# Fitting a minibinder to an acidic, partly nonpolar site on sigma-70

How can a binder cover nonpolar side chains while accommodating the carboxylates beside them? This helical site on an Actinomycetes RNA polymerase sigma-70 factor mixes both, and shielding a charge from water is costly unless it gains a partner.

Target: MDPDEDLLARAAREPAAFEPLVDRHSAALHGYLVRRAPTAADDLLSEVWLQAYANRHTYDSSRGPARGWLFGVARNVLARHWQAAARAADGPQPPSDTQVGDPWQAVDRRLDAAAVGPELRNGLAGLPEVERELLLLVAWEQLTPTEAAAVVGIPAGTARSRLHRARARLRDGLSDTALTHLTGDFA

Starting 66-residue binder: MDDEMIKRFEKRVRKYLEERKENNEDEGEGDEDNKEEIKVLKRIIPRILKFLKKRRKKKKKEEEEE

A model of the two together, with the target as the first chain:
């Protein structure tokens, strides 16, 4: 079984090398999409693979692992999805409690459905957005800090520092029960 | 449902190829690359569909067991 980094690097000259990545990564990418845009996730998965294929020449293994790059493509697809939804909502505004095009709405609903979800949602909402995103990439998507850093486009050391800070803030503000929903990393 | 997803994917592929052609003024050299890309994209779509069908079948089973 060839490493993902080798397949992705070869796909620039050998397009068929891209195909095994689809089998290996669709489940993880789809889960990420479902947790952020559940009604669009199936269509967004196909868009992720088209964009990953279209941009395969931009992968640089010195800047991060292939899995981080693939999730970065998915993040960009989600960002474009929510930007398009926000532009479609620029007509007459509905009441202020309507959050059309909010990229965090599905995350918040998922947190609220958990037994301690509102406490956890409030704690996460208190974090800077990049820290919240890094934390969920690690906790829910099972990315390493290095992979999560590649997704958001920051150095791995910066990502580790921000994750450490985010975890410390949550430990200070959440019950032990709420912390177990995020990961054992809070030990 | 799969037929509609395939049509949407093919529309996105066509749009991608048109946009790449518009950004690339060297049209003659892109024709062979487009054919190879279409072949790979046509092999990718059944892999995506197989994954999604498997997920829908699993989800349907879980709903029936409840």
């Amino acid at each position: 079984m060839d490493p993902d980094e080798d397949l992705l690097a070869r796909a620039a000259r050998e397009p068929a090398a891209f195909e095994p990545l689809v089998d290996r990564h669709s489940a993880a990418l789809h889960g990420y999409l479902v947790r952020r845009a559940p009604t669009a996730a199936d269509d967004l998965l196909s868009e992720v693979w088209l964009q990953a294929y279209a941009n395969r020449h931009t992968y640089d293994s010195s800047r991060g692992p292939a899995r981080g790059w693939l999730f970065g493509v998915a993040r960009n697809v989600l960002a474009r999805h929510w930007q398009a939804a926000a532009r479609a909502a620029d007509g007459p505004q509905p009441p202020s409690d309507t959050q059309v095009g909010d990229p965090w709405q599905a995350v918040d609903r998922r947190l609220d459905a958990a037994a301690v979800g509102p406490e956890l949602r409030n704690g996460l909402a208190g974090l800077p957005e990049v820290e919240r995103e890094l934390l969920l990439l690690v906790a829910w998507e099972q990315l390493t800090p290095t992979e999560a850093a590649a997704v958001v486009g920051i150095p791995a050391g910066t990502a580790r520092s921000r994750l450490h800070r985010a975890r410390a803030r949550l430990r200070d503000g959440l019950s032990d029960t709420a912390l177990t929903h995020l990961t054992g990393d809070f030990a | 449902m799969d037929d509609e997803m395939i049509k949407r994917f093919e529309k996105r592929v066509r749009k991608y190829l048109e946009e790449r052609k518009e950004n690339n003024e060297d049209e003659g050299e892109g024709d062979e690359d487009n054919k190879e890309e279409i072949k790979v994209l046509k092999r990718i779509i059944p892999r995506i569909l197989k994954f999604l069908k498997k997920r829908r079948k699993k989800k349907k089973k879980e709903e029936e067991e409840e």

All structures and changes in binding here are computed predictions, untested by experiment. Each round mutates the parent, the best design so far. Residues belong to the binder unless marked as the target's.

## Round 1: R8→A, E37→W, R55→E

Problem: What comes of replacing three charged residues?

Solution: The variant ranks lower. W37 lies against target L50, Y53 and A54, but salt bridges to target D43 and R56 disappear, probably outweighing the added packing.

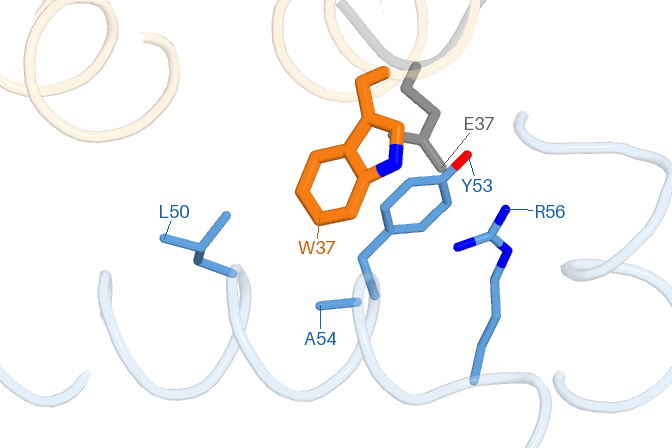
E37→W, old side chain gray and new orange, with target L50, Y53, A54 and R56 in blue. These views use one predicted model apiece and draw its polar contacts as dashes; the description keeps to bonds found in a majority of the models.

## Round 2: E36→L, L52→F

Problem: Does more nonpolar bulk suit helix 2?

Solution: This is a poorer predicted binder. Position 36 leaves target P15, position 52 leaves target H30, and binder R56 loses its salt bridge to target D42.

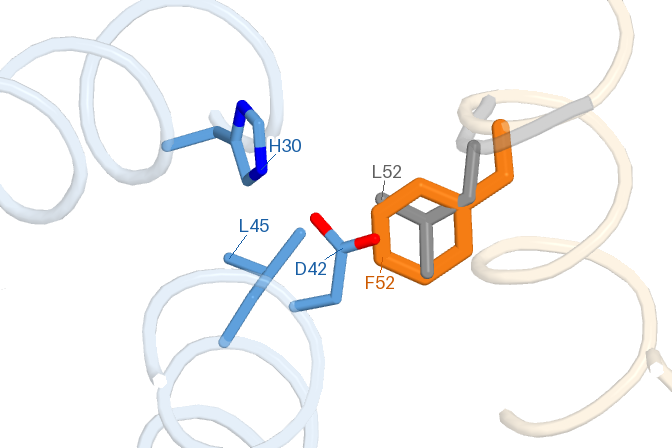
L52→F beside target H30, D42 and L45.

## Round 3: R8→Y, R56→E

Problem: What if two arginines become tyrosine and glutamate?

Solution: The design ranks lower. Y8 hydrogen-bonds to target E47, but salt bridges to target D42 and D43 vanish, suggesting these acids prefer positive partners.

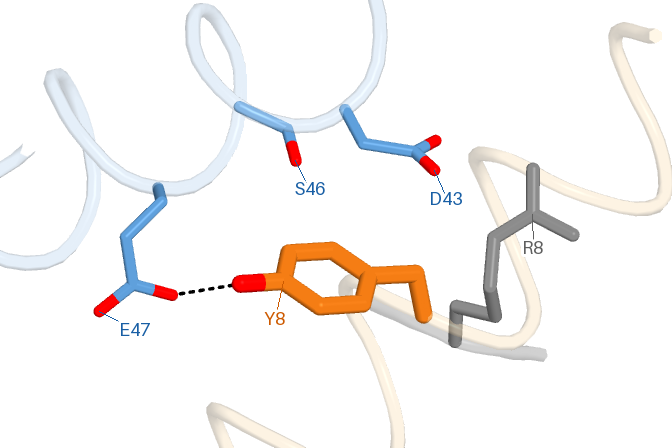
R8→Y beside target D43, S46 and E47.

## Round 4: R8→K, F51→Y

Problem: Do two conservative mutations matter?

Solution: The pair ranks higher and is carried forward. Y51 keeps the ring's packing against target S26, A27, H30 and L45, adding a hydrogen bond to that histidine. K8 only grazes target D43, which R12 now pairs with. Either new interaction could contribute.

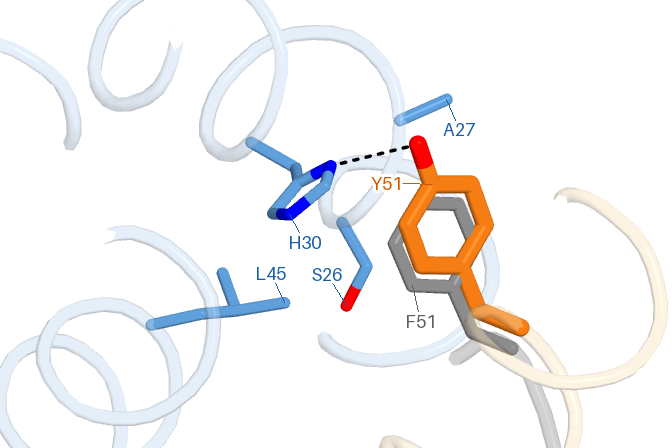
F51→Y among target S26, A27, H30 and L45.

## Round 5: M5→V, R56→H

Problem: How do shorter side chains fare here?

Solution: They give a much poorer predicted binder. V5 loses methionine's contacts with target D42 and S46. H56, probably uncharged, offers target D42 a hydrogen bond in place of a salt bridge.

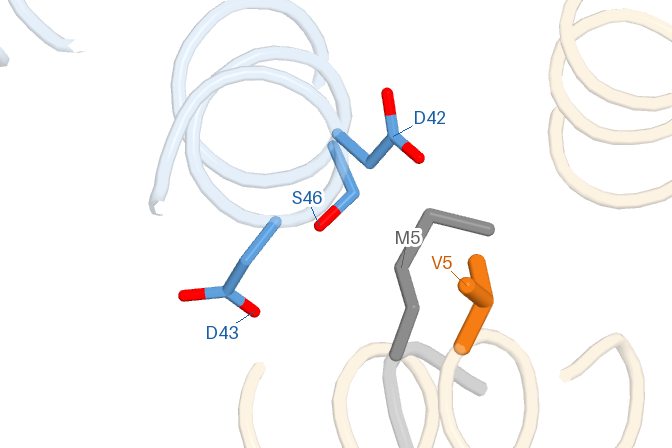
M5→V near target D42, D43 and S46.

## Round 6: E4→I, R55→Y

Problem: What follows from removing two opposite charges?

Solution: The variant ranks higher and becomes the parent. Position 4 stays off the interface, while F9 gains target L50. Y55 rests on target H30 as arginine did, and its ring may suit histidine better.

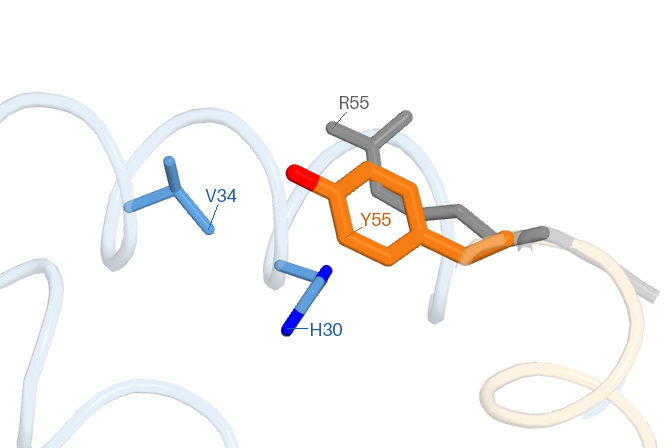
R55→Y near target H30 and V34.

## Round 7: F9→L, E37→I, Y55→L

Problem: What happens when all three positions turn aliphatic?

Solution: The design ranks far lower and cannot be placed reliably on the target. It gives up two interface rings and the carboxylate that engages target Y53 and R56, though which loss matters is unclear.

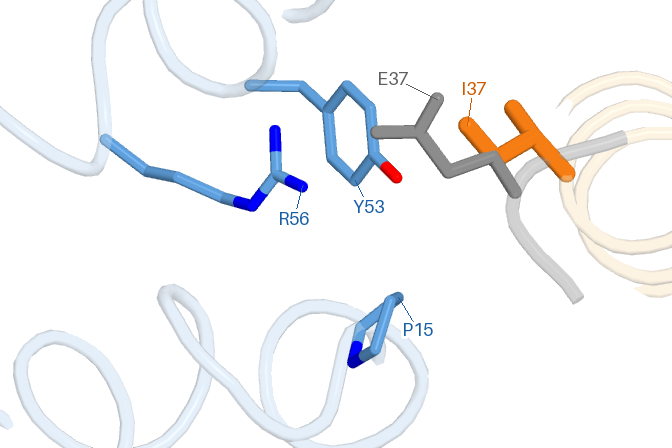
E37→I overlaid on the parent's pose, with target P15, Y53 and R56.

## Round 8: Y16→H, L41→A, Y51→D

Problem: Does the site suit smaller, less hydrophobic residues?

Solution: This is a far poorer predicted binder, with no dependable placement. In the parent, Y16 and L41 cover target Y53 while Y51 covers target L45, so lost packing is a plausible cause.

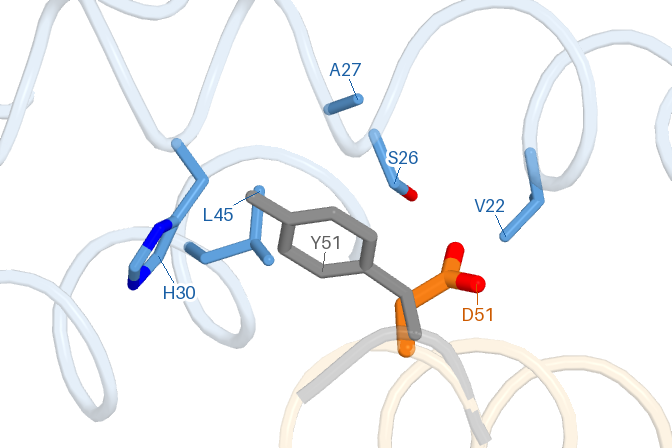
Y51→D with target V22, S26, A27, H30 and L45.

## Round 9: L41→A, I48→L

Problem: What does reshaping helix 2's nonpolar face do?

Solution: The result ranks far lower. A41 still touches target Y53, but Y16 no longer does, and position 48 loses target W49. Shape appears to matter alongside hydrophobicity.

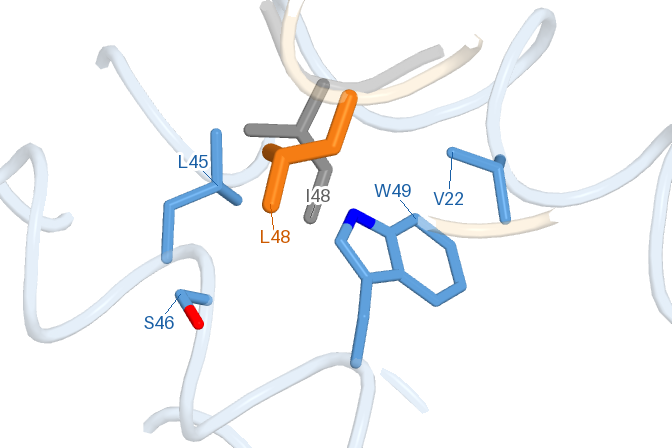
I48→L among target V22, L45, S46 and W49.

## Round 10: R12→H, Y16→V

Problem: How does helix 1 respond to shorter side chains?

Solution: A much poorer predicted binder results. H12 trades salt bridges with target D43 and E47 for a hydrogen bond to the latter. V16 loses tyrosine's packing on target Y53 and hydrogen bond to target R56.

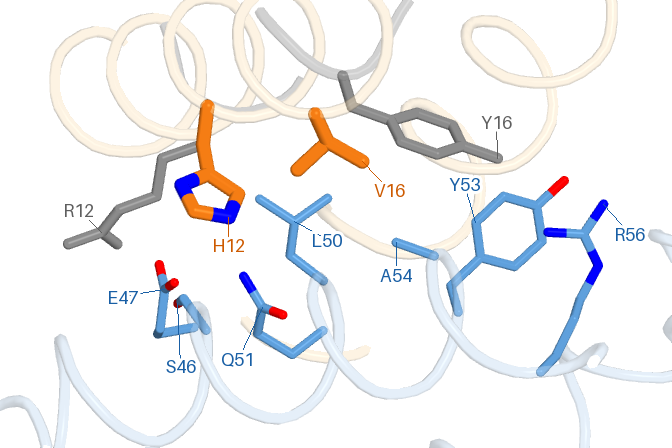
R12→H and Y16→V with target S46, E47, L50, Q51, Y53, A54 and R56.

## Round 11: L41→M, Y55→I

Problem: What about a flexible chain at 41 and a branched one at 55?

Solution: The pair ranks far lower. M41 adds target L50 and I55 keeps target H30, so their contacts hardly explain it. Losses at M5 and F9 may contribute.

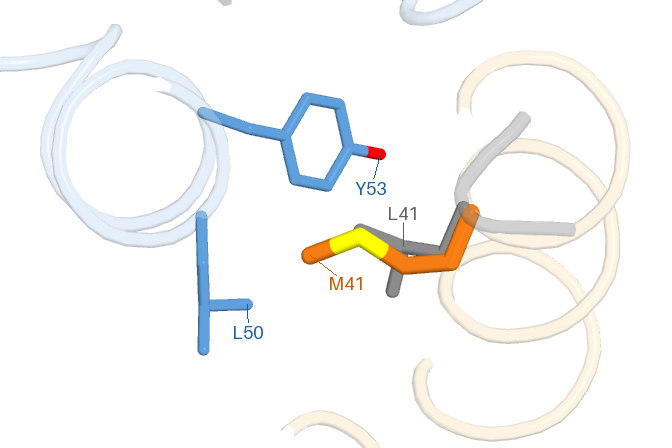
L41→M beside target L50 and Y53.

## Round 12: E37→A, Y55→V

Problem: How do small nonpolar replacements compare?

Solution: They rank far lower. A37 still meets target Y53 but loses the hydrogen bond to it and the salt bridge to target R56. V55 scarcely reaches target H30.

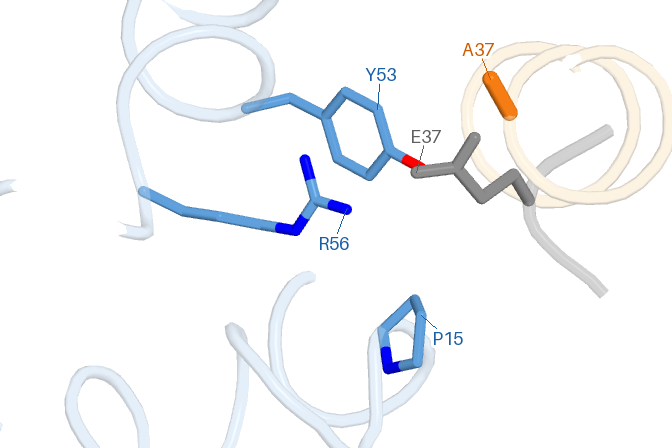
E37→A near target P15, Y53 and R56.

## Round 13: F9→Q, Y51→T

Problem: What if polar side chains replace two rings?

Solution: The variant is a far poorer predicted binder. Q9 hydrogen-bonds to target S46 but leaves target L50, and T51 loses target H30 and L45. The new bond apparently cannot replace broad aromatic surfaces.

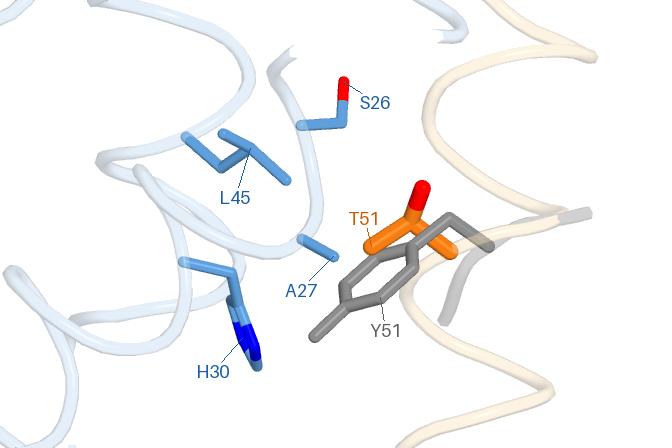
Y51→T with target S26, A27, H30 and L45.

## Round 14: R12→S, Y55→A

Problem: What does trimming these two side chains do?

Solution: The design ranks lower. S12 cannot form arginine's salt bridges with target D43 and E47, and A55 falls short of target H30.

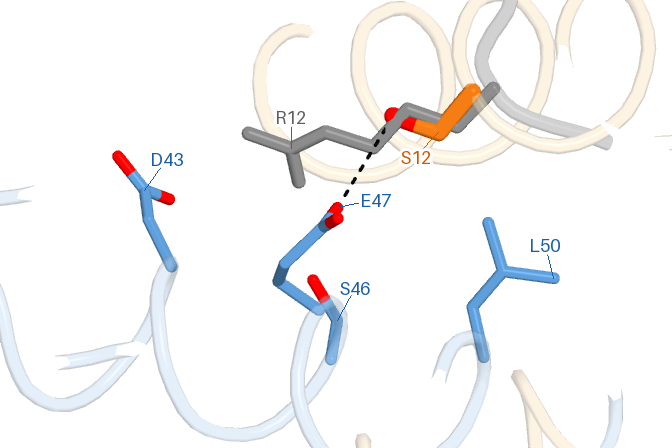
R12→S near target D43, S46, E47 and L50.

## Round 15: M5→L, I45→V

Problem: Do modest hydrophobic swaps register?

Solution: The variant ranks about level, so the parent stays. Position 5 shifts from target D43 and S46 to target D42, and position 45 loses only a marginal contact with target S46.

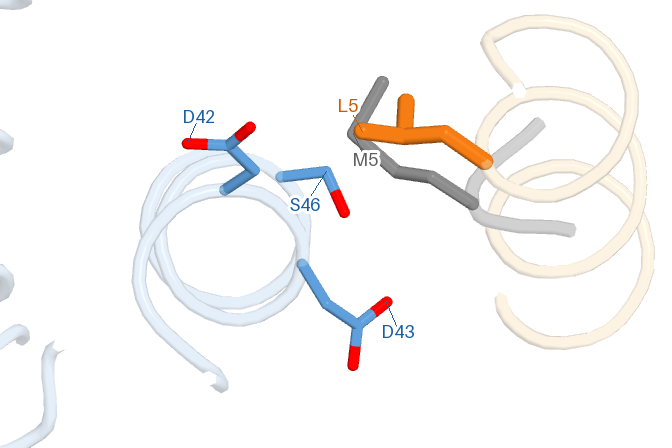
M5→L near target D42, D43 and S46.

## Round 16: M1→S, D3→E, V13→A

Problem: What do mutations with little direct contact change?

Solution: They give a better predicted binder and are kept. Positions 1 and 3 stay off the target, and A13, like valine, just brushes target L50. I44 gains packing on target Y53 and R47 on target E19, perhaps through a small shift, but the cause is unclear.

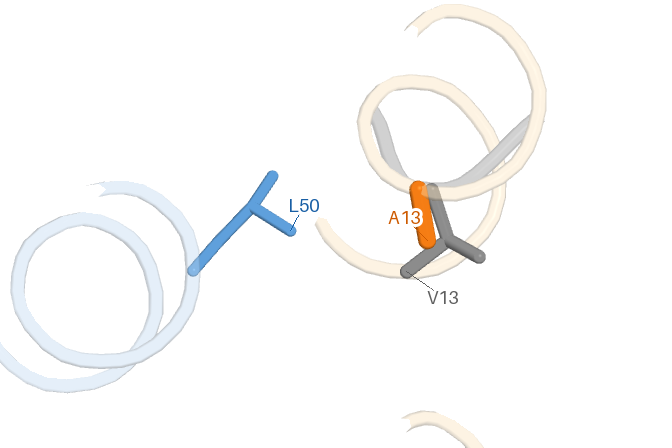
V13→A beside target L50.

## What the target wants

The best design comes from round 16 and ranks far higher than the start. It carries M1→S, D3→E, E4→I, R8→K, V13→A, F51→Y and R55→Y.

Final binder: SDEIMIKKFEKRARKYLEERKENNEDEGEGDEDNKEEIKVLKRIIPRILKYLKKYRKKKKKEEEEE

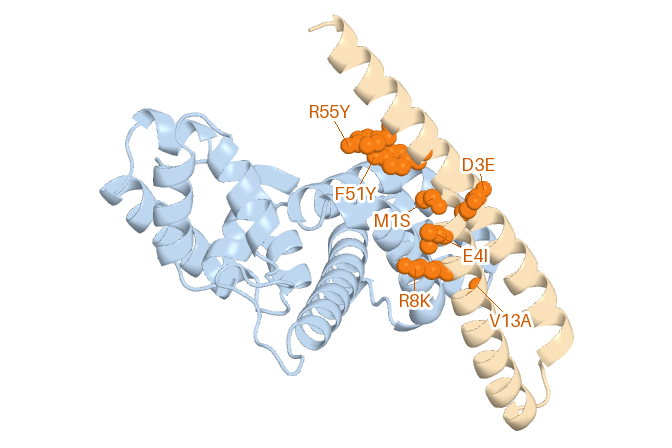
The final complex, target pale blue and binder pale orange, with mutated side chains as orange spheres.

The predictions favor a nonpolar center: F9 on target L50, V40, L41 and I44 around target Y53, and I48 against target W49. They also favor tyrosines flanking it, with Y51 and Y55 at target H30 and Y16 at target Y53 and R56. Position 5 seems to accept methionine or leucine.

Around this center, the favored design matches charges. K8, R12 and R56 meet target D43, E47 and D42 respectively, R43 and R47 serve target E19 and D23, and E37 pairs with target R56.

Because the mutations come in groups, individual preferences remain inferences. Together, the predictions argue against shrinking the interface rings, removing or reversing paired charges, and assuming that any hydrophobic side chain can replace another.